Nanobody substitutions against the flavodoxin family protein BilS

The target is BilS from Neglectibacter timonensis: MKAYKYSIVYSSRTGNTEFLARAIREALPQESCEYFGPAERRALKSSLLFIGFWTDKGACDSDTSLFLNAVHNKRIFLFGTAGFSGNDSYYEAILTQVKELIDPSNRILGAFLCQGKMPAPVRRRYEELLRQNPGDSKVRQLLENFDRAADHPNAADCEALLRCVEQALKKF

The starting nanobody, numbered sequentially along its chain: QVQLQESGGGLVQAGGSLRLSCVASGRTDDLYNFVWFRQAPGKERKFVAAIRDGGTYYAESVKGRFTISRDNAKNTVHLQMNSLKPEDTAVYYCHSIDDLLPQVYWGKGTQVTVSS

Backbone model:
């Protein structure tokens, strides 16, 4: 078992990703946490980085994207949130795009995505789509998903996240 | 609901150039990230280049030789490929994600063959 110092960097618009970030910090030795918060150069002193993003336009948010440009020669655990659950190819596609932003000098130890509550403008967009085509059952299902997402991230999401973190740390 | 169609592939000699195009049609309002992947025979699909809000990104093997660009008026993304090498031979795929309707889109691909 190796004793390493770590930093947790996250970008969060609605609190989803911050919730996951706090669960990671609470599960790890807090005295070993060198930085916790939004992207800053201070986080780069740690050899182990937990990097949290929210999904924006099919990839990670722009603050995460910018921070990744500065990350080199690190061990990385990625975590994040998206508005839709149960679509494995969707999560895989998002993670694939995010991983391509990461310089090859880094080692990705693991990654985790879960559902998170969606901002109100998304619901308004679904409502507009339904007004344009009231018989569209797919859009109705997306509205139902929006409402279910309000309960995420939750304790079960954190348990799944921490299992992934535990497995990733065995590789560290 | 969305279709991606690649064009511009072909046979070219090493050192030559090609320009690929990817035209997006259908409900494209929420497609902000476009990616080119390529797949050589018997190999896994690999990242080539991406264009998104805030910038462009390239695989190390193509930096300085390939340029991705976007014409929003025509819903078209281009991949300018210069100084082509035989190892660039592959089927090139256009890729995008709509995270509002959660849909993953792939084009059918366009063949690029670089002869020695």
């Amino acid at each position: 078992m190796k004793a390493y110092k770590y930093s947790i960097v996250y970008s969060s618009r609605t609190g989803n990703t911050e919730f996951l970030a706090r669960a990671i910090r609470e599960a790890l030795p807090q005295e070993s946490c060198e930085y916790f918060g939004p992207a800053e150069r201070r986080a780069l002193k740690s050899s182990l980085l937990f990097i949290g993003f929210w999904t924006d336009k099919g990839a990670c948010d722009s603050d995460t994207s910018l921070f990744l440009n500065a990350v080199h020669n690190k061990r990385i655990f990625l975590f994040g949130t998206a508005g839709f659950s149960g679509n494995d190819s969707y999560y895989e596609a998002i993670l694939t795009q995010v991983k391509e932003l990461i310089d090859p000098s880094n080692r990705i130890l693991g990654a985790f995505l879960c559902q998170g509550k969606m901002p109100a403008p998304v619901r308004r967009r679904y409502e507009e789509l339904l007004r344009q085509n009231p018989g569209d059952s797919k859009v109705r299902q997306l509205l139902e998903n929006f409402d279910r997402a309000a309960d995420h991230p939750n304790a079960a999401d954190c348990e799944a996240l921490l299992r992934c973190v535990e497995q990733a740390l065995k590789k560290f | 609901q969305v279709q991606l169609q690649e064009s511009g592939g072909g046979l070219v000699q090493a050192g030559g150039s090609l320009r690929l195009s990817c035209v997006a049609s259908g409900r494209t309002d929420d497609l902000y990230n476009f990616v080119w992947f390529r797949q050589a025979p018997g190999k896994e699909r690999k990242f080539v280049a991406a264009i998104r809000d805030g910038g462009t990104y390239y695989a190390e093997s193509v930096k300085g030789r390939f340029t991705i660009s976007r014409d929003n008026a025509k819903n078209t993304v281009h991949l300018q490929m210069n100084s082509l090498k035989p190892e660039d031979t592959a089927v090139y795929y256009c890729h995008s994600i709509d995270d509002l309707l959660p849909q993953v889109y792939w084009g059918k691909g366009t063949q690029v063959t670089v002869s020695s």

Nothing here has been measured in a laboratory, and all structures and binding outcomes are computed predictions.

Are D53E in CDR2 and L101R in CDR3 predicted to let the binder engage BilS more strongly? No, about as strongly. Glu53 keeps the salt bridge of Asp53 to target Lys57 and adds packing there. Arg101 trades a hydrophobic contact with target Leu142 for a position near the like-charged target Arg125, which binder Leu100 stops packing against. These effects may cancel, and the starting design remains the incumbent.

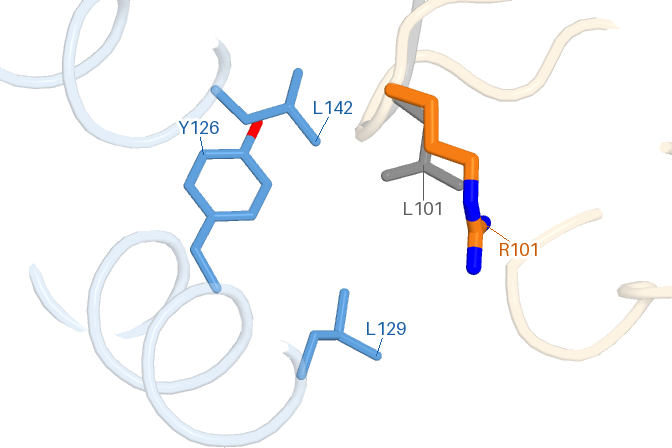
L101R near target Tyr126, Leu129 and Leu142, with the old side chain gray, the new one orange and target residues blue. Only one of the repeated predictions is pictured each time, with dashes for its possible hydrogen bonds; a bond that most other predictions lack is treated as absent in the text.

What is the predicted binding consequence of D99E in CDR3? Reduced binding. Asp99 nestles against target loop residues Lys57 and Gly58 and hydrogen-bonds to their backbone, whereas the mutant cannot be placed reliably. Since the charge is unchanged, the extra methylene probably carries the carboxylate past its partners. Asp99 stays.

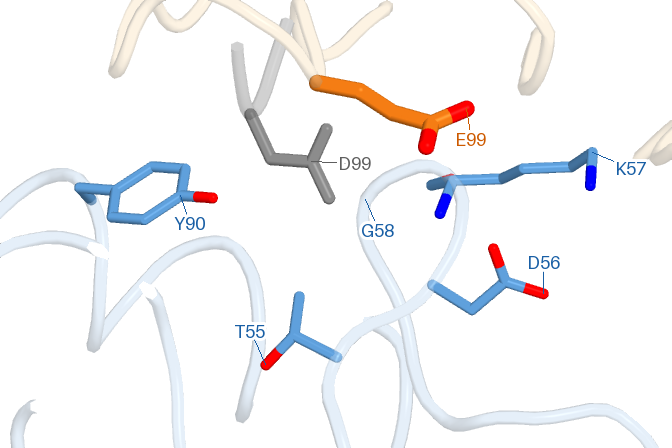
D99E beside target Asp56, Lys57, Gly58 and Tyr90.

Is Y32R in CDR1 with L100I in CDR3 a predicted gain, loss or neutral change? A loss. In the incumbent, Tyr32 rests on target Lys57, while Leu100 lies against helical target residues Arg125 and Tyr126 and hydrogen-bonds to the latter through its own backbone. The mutant's placement is uncertain. Arginine might repel Lys57, or beta-branched isoleucine might fit poorly, and neither is kept.

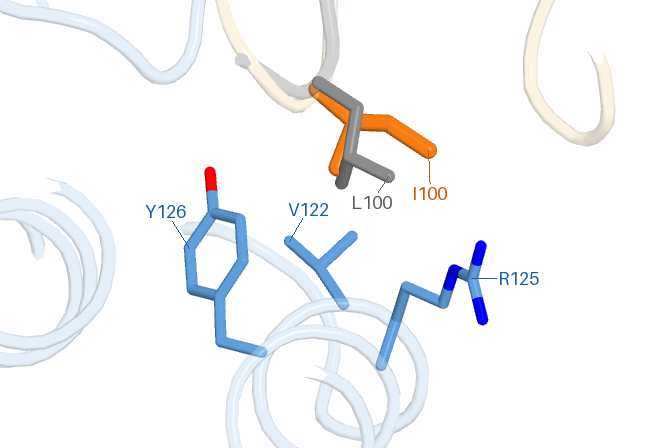
L100I near target Val122, Arg125 and Tyr126.

Are the CDR3 substitutions I97L and Q103Y predicted to be an improvement or a regression? A regression, and both are dropped. Ile97 fits among target Gly58, Tyr90, Ala93 and Ile94, while Gln103 only grazes target Lys138. No dependable complex emerges for the mutant. Leucine's different branching may spoil a snug hydrophobic fit, although Tyr103 could also be responsible.

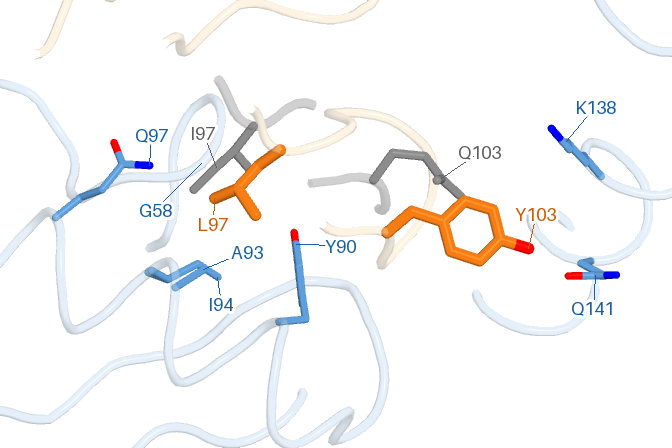
I97L and Q103Y with target Gly58, Tyr90, Ala93, Ile94 and Lys138.

Will P102K in CDR3 let the binder hold BilS more strongly in the model? Yes, more strongly, and this mutant becomes the incumbent. Lys102 touches target Phe84 and Tyr90 just as proline does, and binder Asp99 actually loses its hydrogen bonds to the target's Lys57 and Gly58 backbone. The contacts do not explain the gain, though removing proline's ring may give CDR3 useful freedom.

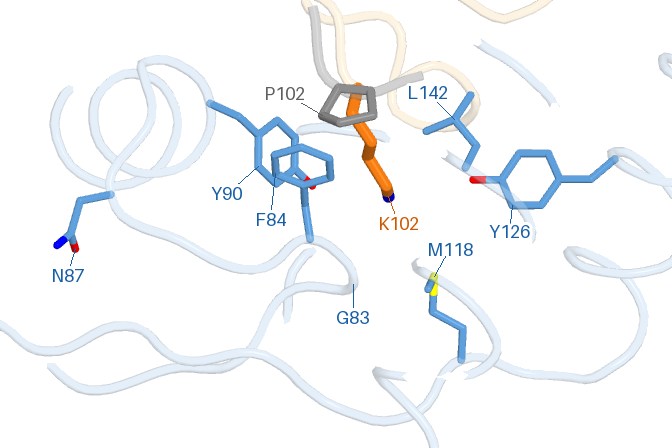
P102K near target Phe84, Tyr90 and Leu142.

How is binding expected to respond to L100W and K102L together? It is greatly reduced. The incumbent's Leu100 contacts target Arg125 and Tyr126, and its Lys102 contacts target Phe84 and Tyr90, but the mutant finds no convincing position. Tryptophan may be too bulky against the helix, though its effect cannot be separated from that of Leu102. Neither is retained.

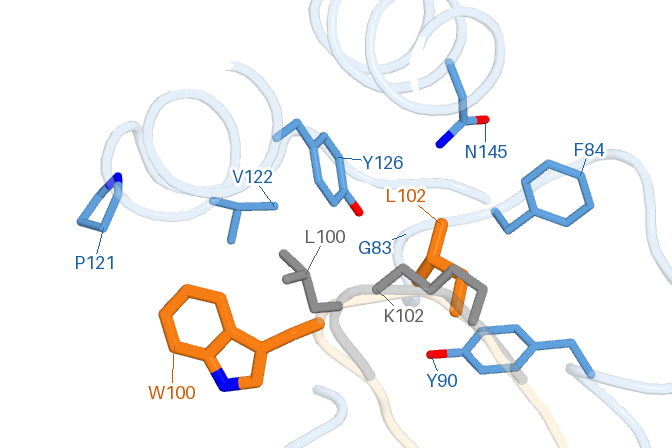
K102L and L100W with target Phe84, Tyr90, Val122 and Tyr126.

Does D30E in CDR1 with K102Y count as a predicted gain, loss or neutral change? Neutral, so the incumbent stands. Glu30 preserves the salt bridge of Asp30 to target Arg125. Tyr102 keeps the contacts with target Phe84 and Tyr90 and reaches Gly83 and Leu142, while binder Asn33 and Asp99 gain hydrogen bonds to the target's loop backbone. Extra contacts need not mean stronger predicted binding.

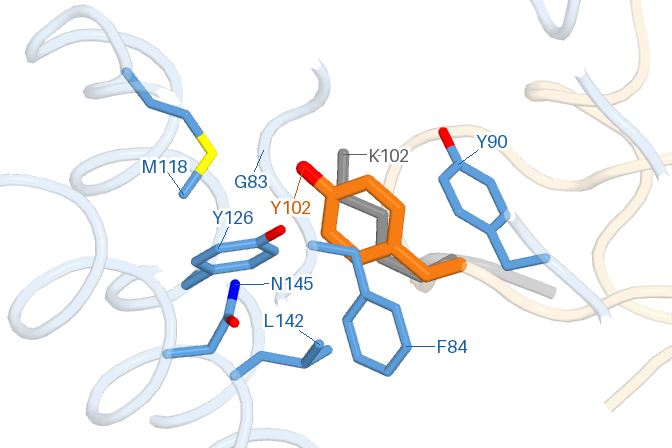
K102Y among target Gly83, Phe84, Tyr90 and Leu142.

In modelled binding, does R27V in CDR1 with K102W improve on the incumbent or fall behind? It falls behind and is set aside. Val27 removes the like-charge encounter between Arg27 and target Arg125, but binder Asp30 also loses its salt bridge to that arginine. Trp102 keeps target Phe84 and exchanges Tyr90 for Leu142 and Asn145. The losses apparently outweigh these additions, the restored hydrogen bonds of binder Asp99 and new packing by binder Asp53.

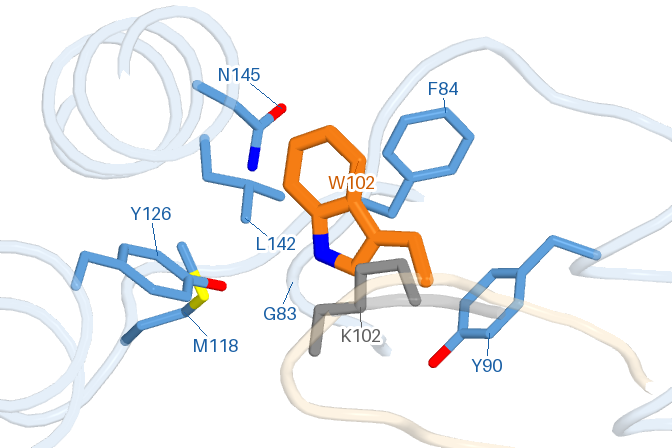
K102W near target Phe84, Tyr90, Leu142 and Asn145.

Should R52E in CDR2 and L100V give stronger predicted engagement? No, far weaker, with no trustworthy arrangement of the two proteins. Arg52 donates a hydrogen bond to the backbone of target Cys60, a role that glutamate's carboxylate cannot fill. Valine is shorter than Leu100 and may fall short of target Arg125 and Tyr126. Either could be costly, and the incumbent is unchanged.

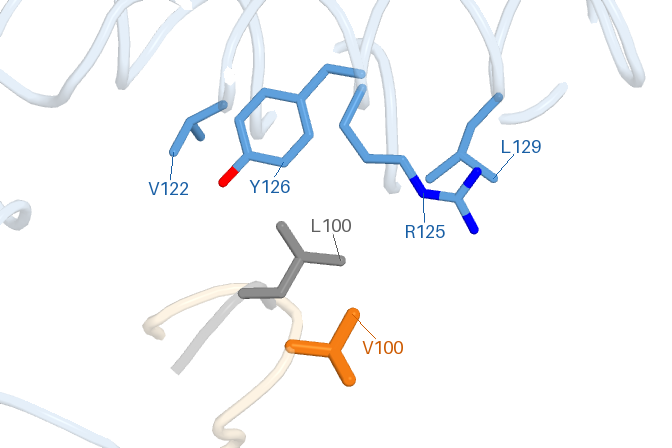
L100V facing target Val122, Arg125, Tyr126 and Leu129.

What does I97Y do to predicted binding? It reduces it sharply, leaving the binder's position unresolved. The incumbent's Ile97 sits against target Gly58, Tyr90 and Ala93, and a large ring with a polar tip probably cannot fit there. Together with the earlier leucine mutant, this suggests a site that is particular about shape. Isoleucine stays.

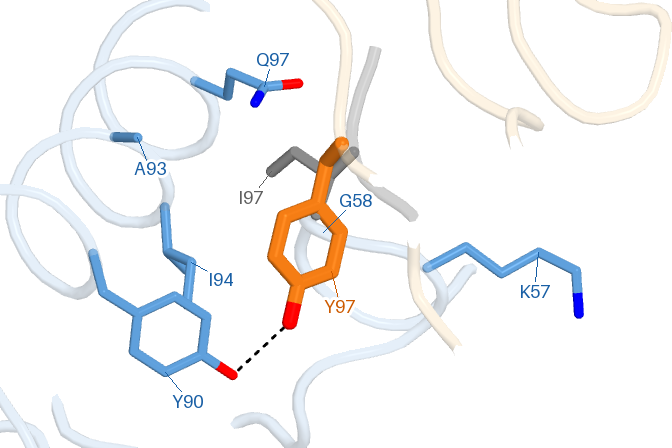
I97Y among target Gly58, Tyr90, Ala93 and Ile94.

Is Y32H a gain, a loss or neutral for computed binding? Neutral. Histidine leans on target Lys57 as tyrosine does, so neither the larger ring nor its hydroxyl seems necessary. The incumbent keeps Tyr32.

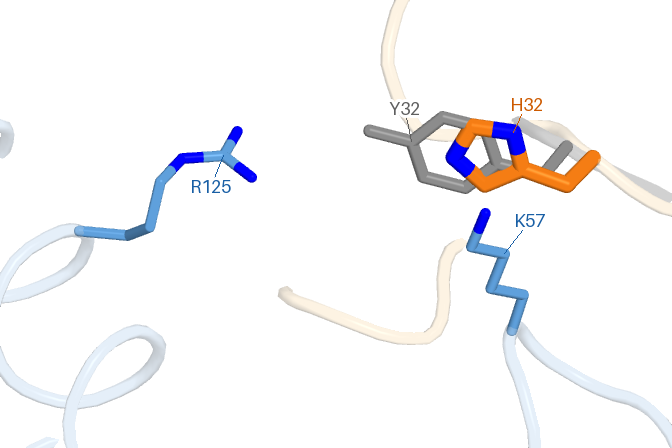
Y32H near target Lys57 and Arg125.

Is Y32D with K102W expected to be an improvement or a regression? A large regression, so both are discarded. Aspartate might seem a natural partner for target Lys57, which Tyr32 touches, yet the model cannot settle on a complex. Tryptophan, replacing Lys102 against target Phe84 and Tyr90, now appears in a second weaker mutant, but it is never tested alone and Asp32 may contribute.

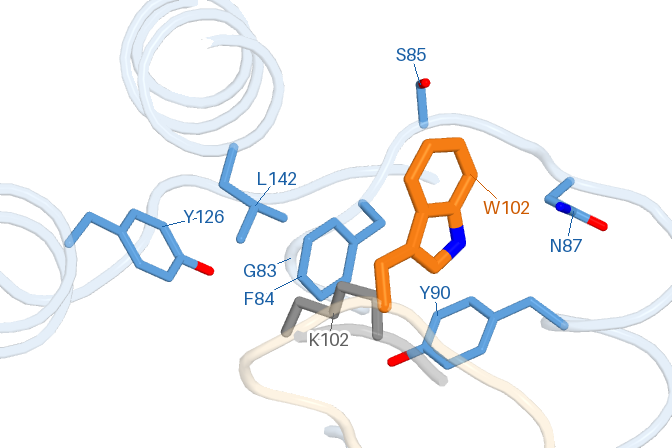
K102W with target Phe84, Tyr90, Tyr126 and Leu142.

Are G54E in CDR2 and L100F predicted to make the binder engage more strongly? Yes, and both enter the incumbent. Gly54 has no lasting contact, whereas Glu54 reaches target Ser62. Phe100 retains leucine's packing on target Arg125 and Tyr126 and the backbone hydrogen bond, and extends to Val122 and Leu129, suggesting that a flat ring suits this helix face. Binder Asp99 regains its bond to target Gly58, while binder Ile97 loses touch with Tyr90. The credit cannot be divided between the substitutions.

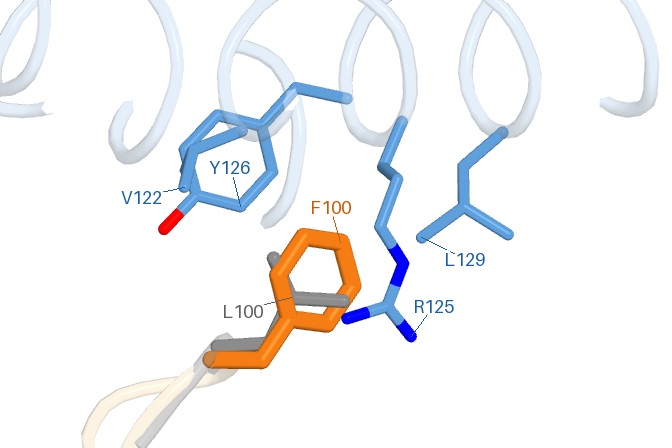
L100F against target Val122, Arg125, Tyr126 and Leu129.

What is the modelled consequence of Y32G with K102G? Enhanced binding, making this the incumbent. Gly32 only brushes target Lys57, and Gly102 gives up most of lysine's contact with target Phe84, Tyr90 and Leu142. Binder Asp99 also stops packing on the target loop. However, binder Asn33 gains a backbone-to-backbone hydrogen bond with target Lys57, Glu54 bonds to target Ser65, and Ile97 recovers target Tyr90. One or both glycines may let the loops seat their neighbours better.

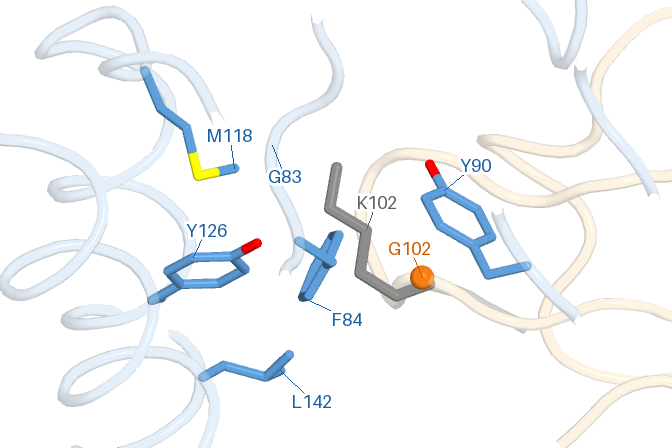
K102G near target Phe84, Tyr90 and Leu142.

Do G32A and N33G in CDR1 amount to a predicted gain, loss or neutral change? A large loss, and neither is carried forward. Ala32 and binder Asp99 pick up packing on target Lys57, but Gly33 loses the hydrogen bonds that Asn33 makes to that residue's backbone. In CDR2, Arg52 loses its bonds to target Cys60 and Ser65, and Glu54 its bond to Ser65. Asn33 may anchor this wider network, although the alanine could also disturb it.

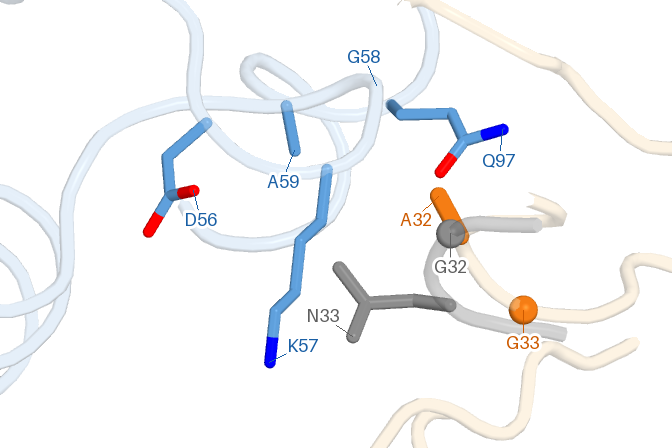
N33G and G32A beside target Asp56, Lys57, Gly58 and Ala59.

The best design overall carries Y32G, G54E, L100F and P102G, and is predicted to bind far better than the start, with a confidently modelled interface: QVQLQESGGGLVQAGGSLRLSCVASGRTDDLGNFVWFRQAPGKERKFVAAIRDEGTYYAESVKGRFTISRDNAKNTVHLQMNSLKPEDTAVYYCHSIDDFLGQVYWGKGTQVTVSS

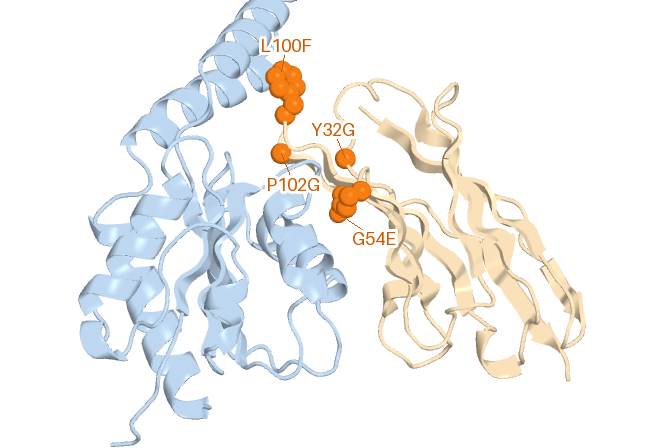
The final complex, with the target pale blue, the binder pale orange and the side chains that differ from the start as orange spheres.

Around the target's loop from Lys57 to Cys60, the predictions favor precisely placed polar groups: binder Asn33, Asp99 and Arg52 for backbone hydrogen bonds, and an acid at position 53 for Lys57. Binder Glu54 meets target Ser65 and Leu66, and an acid at binder position 30 pairs with target Arg125.

On the helices, they favor hydrophobic side chains of matching shape: Ile97 against target Tyr90, Ala93 and Ile94, and Phe100 across target Val122, Arg125, Tyr126 and Leu129. Binder Val35, Phe37, Phe47, Tyr57, His95 and Val104 complete the contact with the helix from Tyr90 to Leu101, though none was varied. Binder positions 32 and 102 do well as a pair of glycines, so filling every space appears unnecessary.

The clearest changes to avoid are glutamate at binder position 99 and tyrosine at 97, each predicted to weaken binding on its own. Evidence from paired substitutions also counts, less firmly, against removing Asn33, reversing the charge of Arg52, and placing leucine at 97, a charge at 32, a beta-branched residue at 100, or tryptophan at 100 or 102.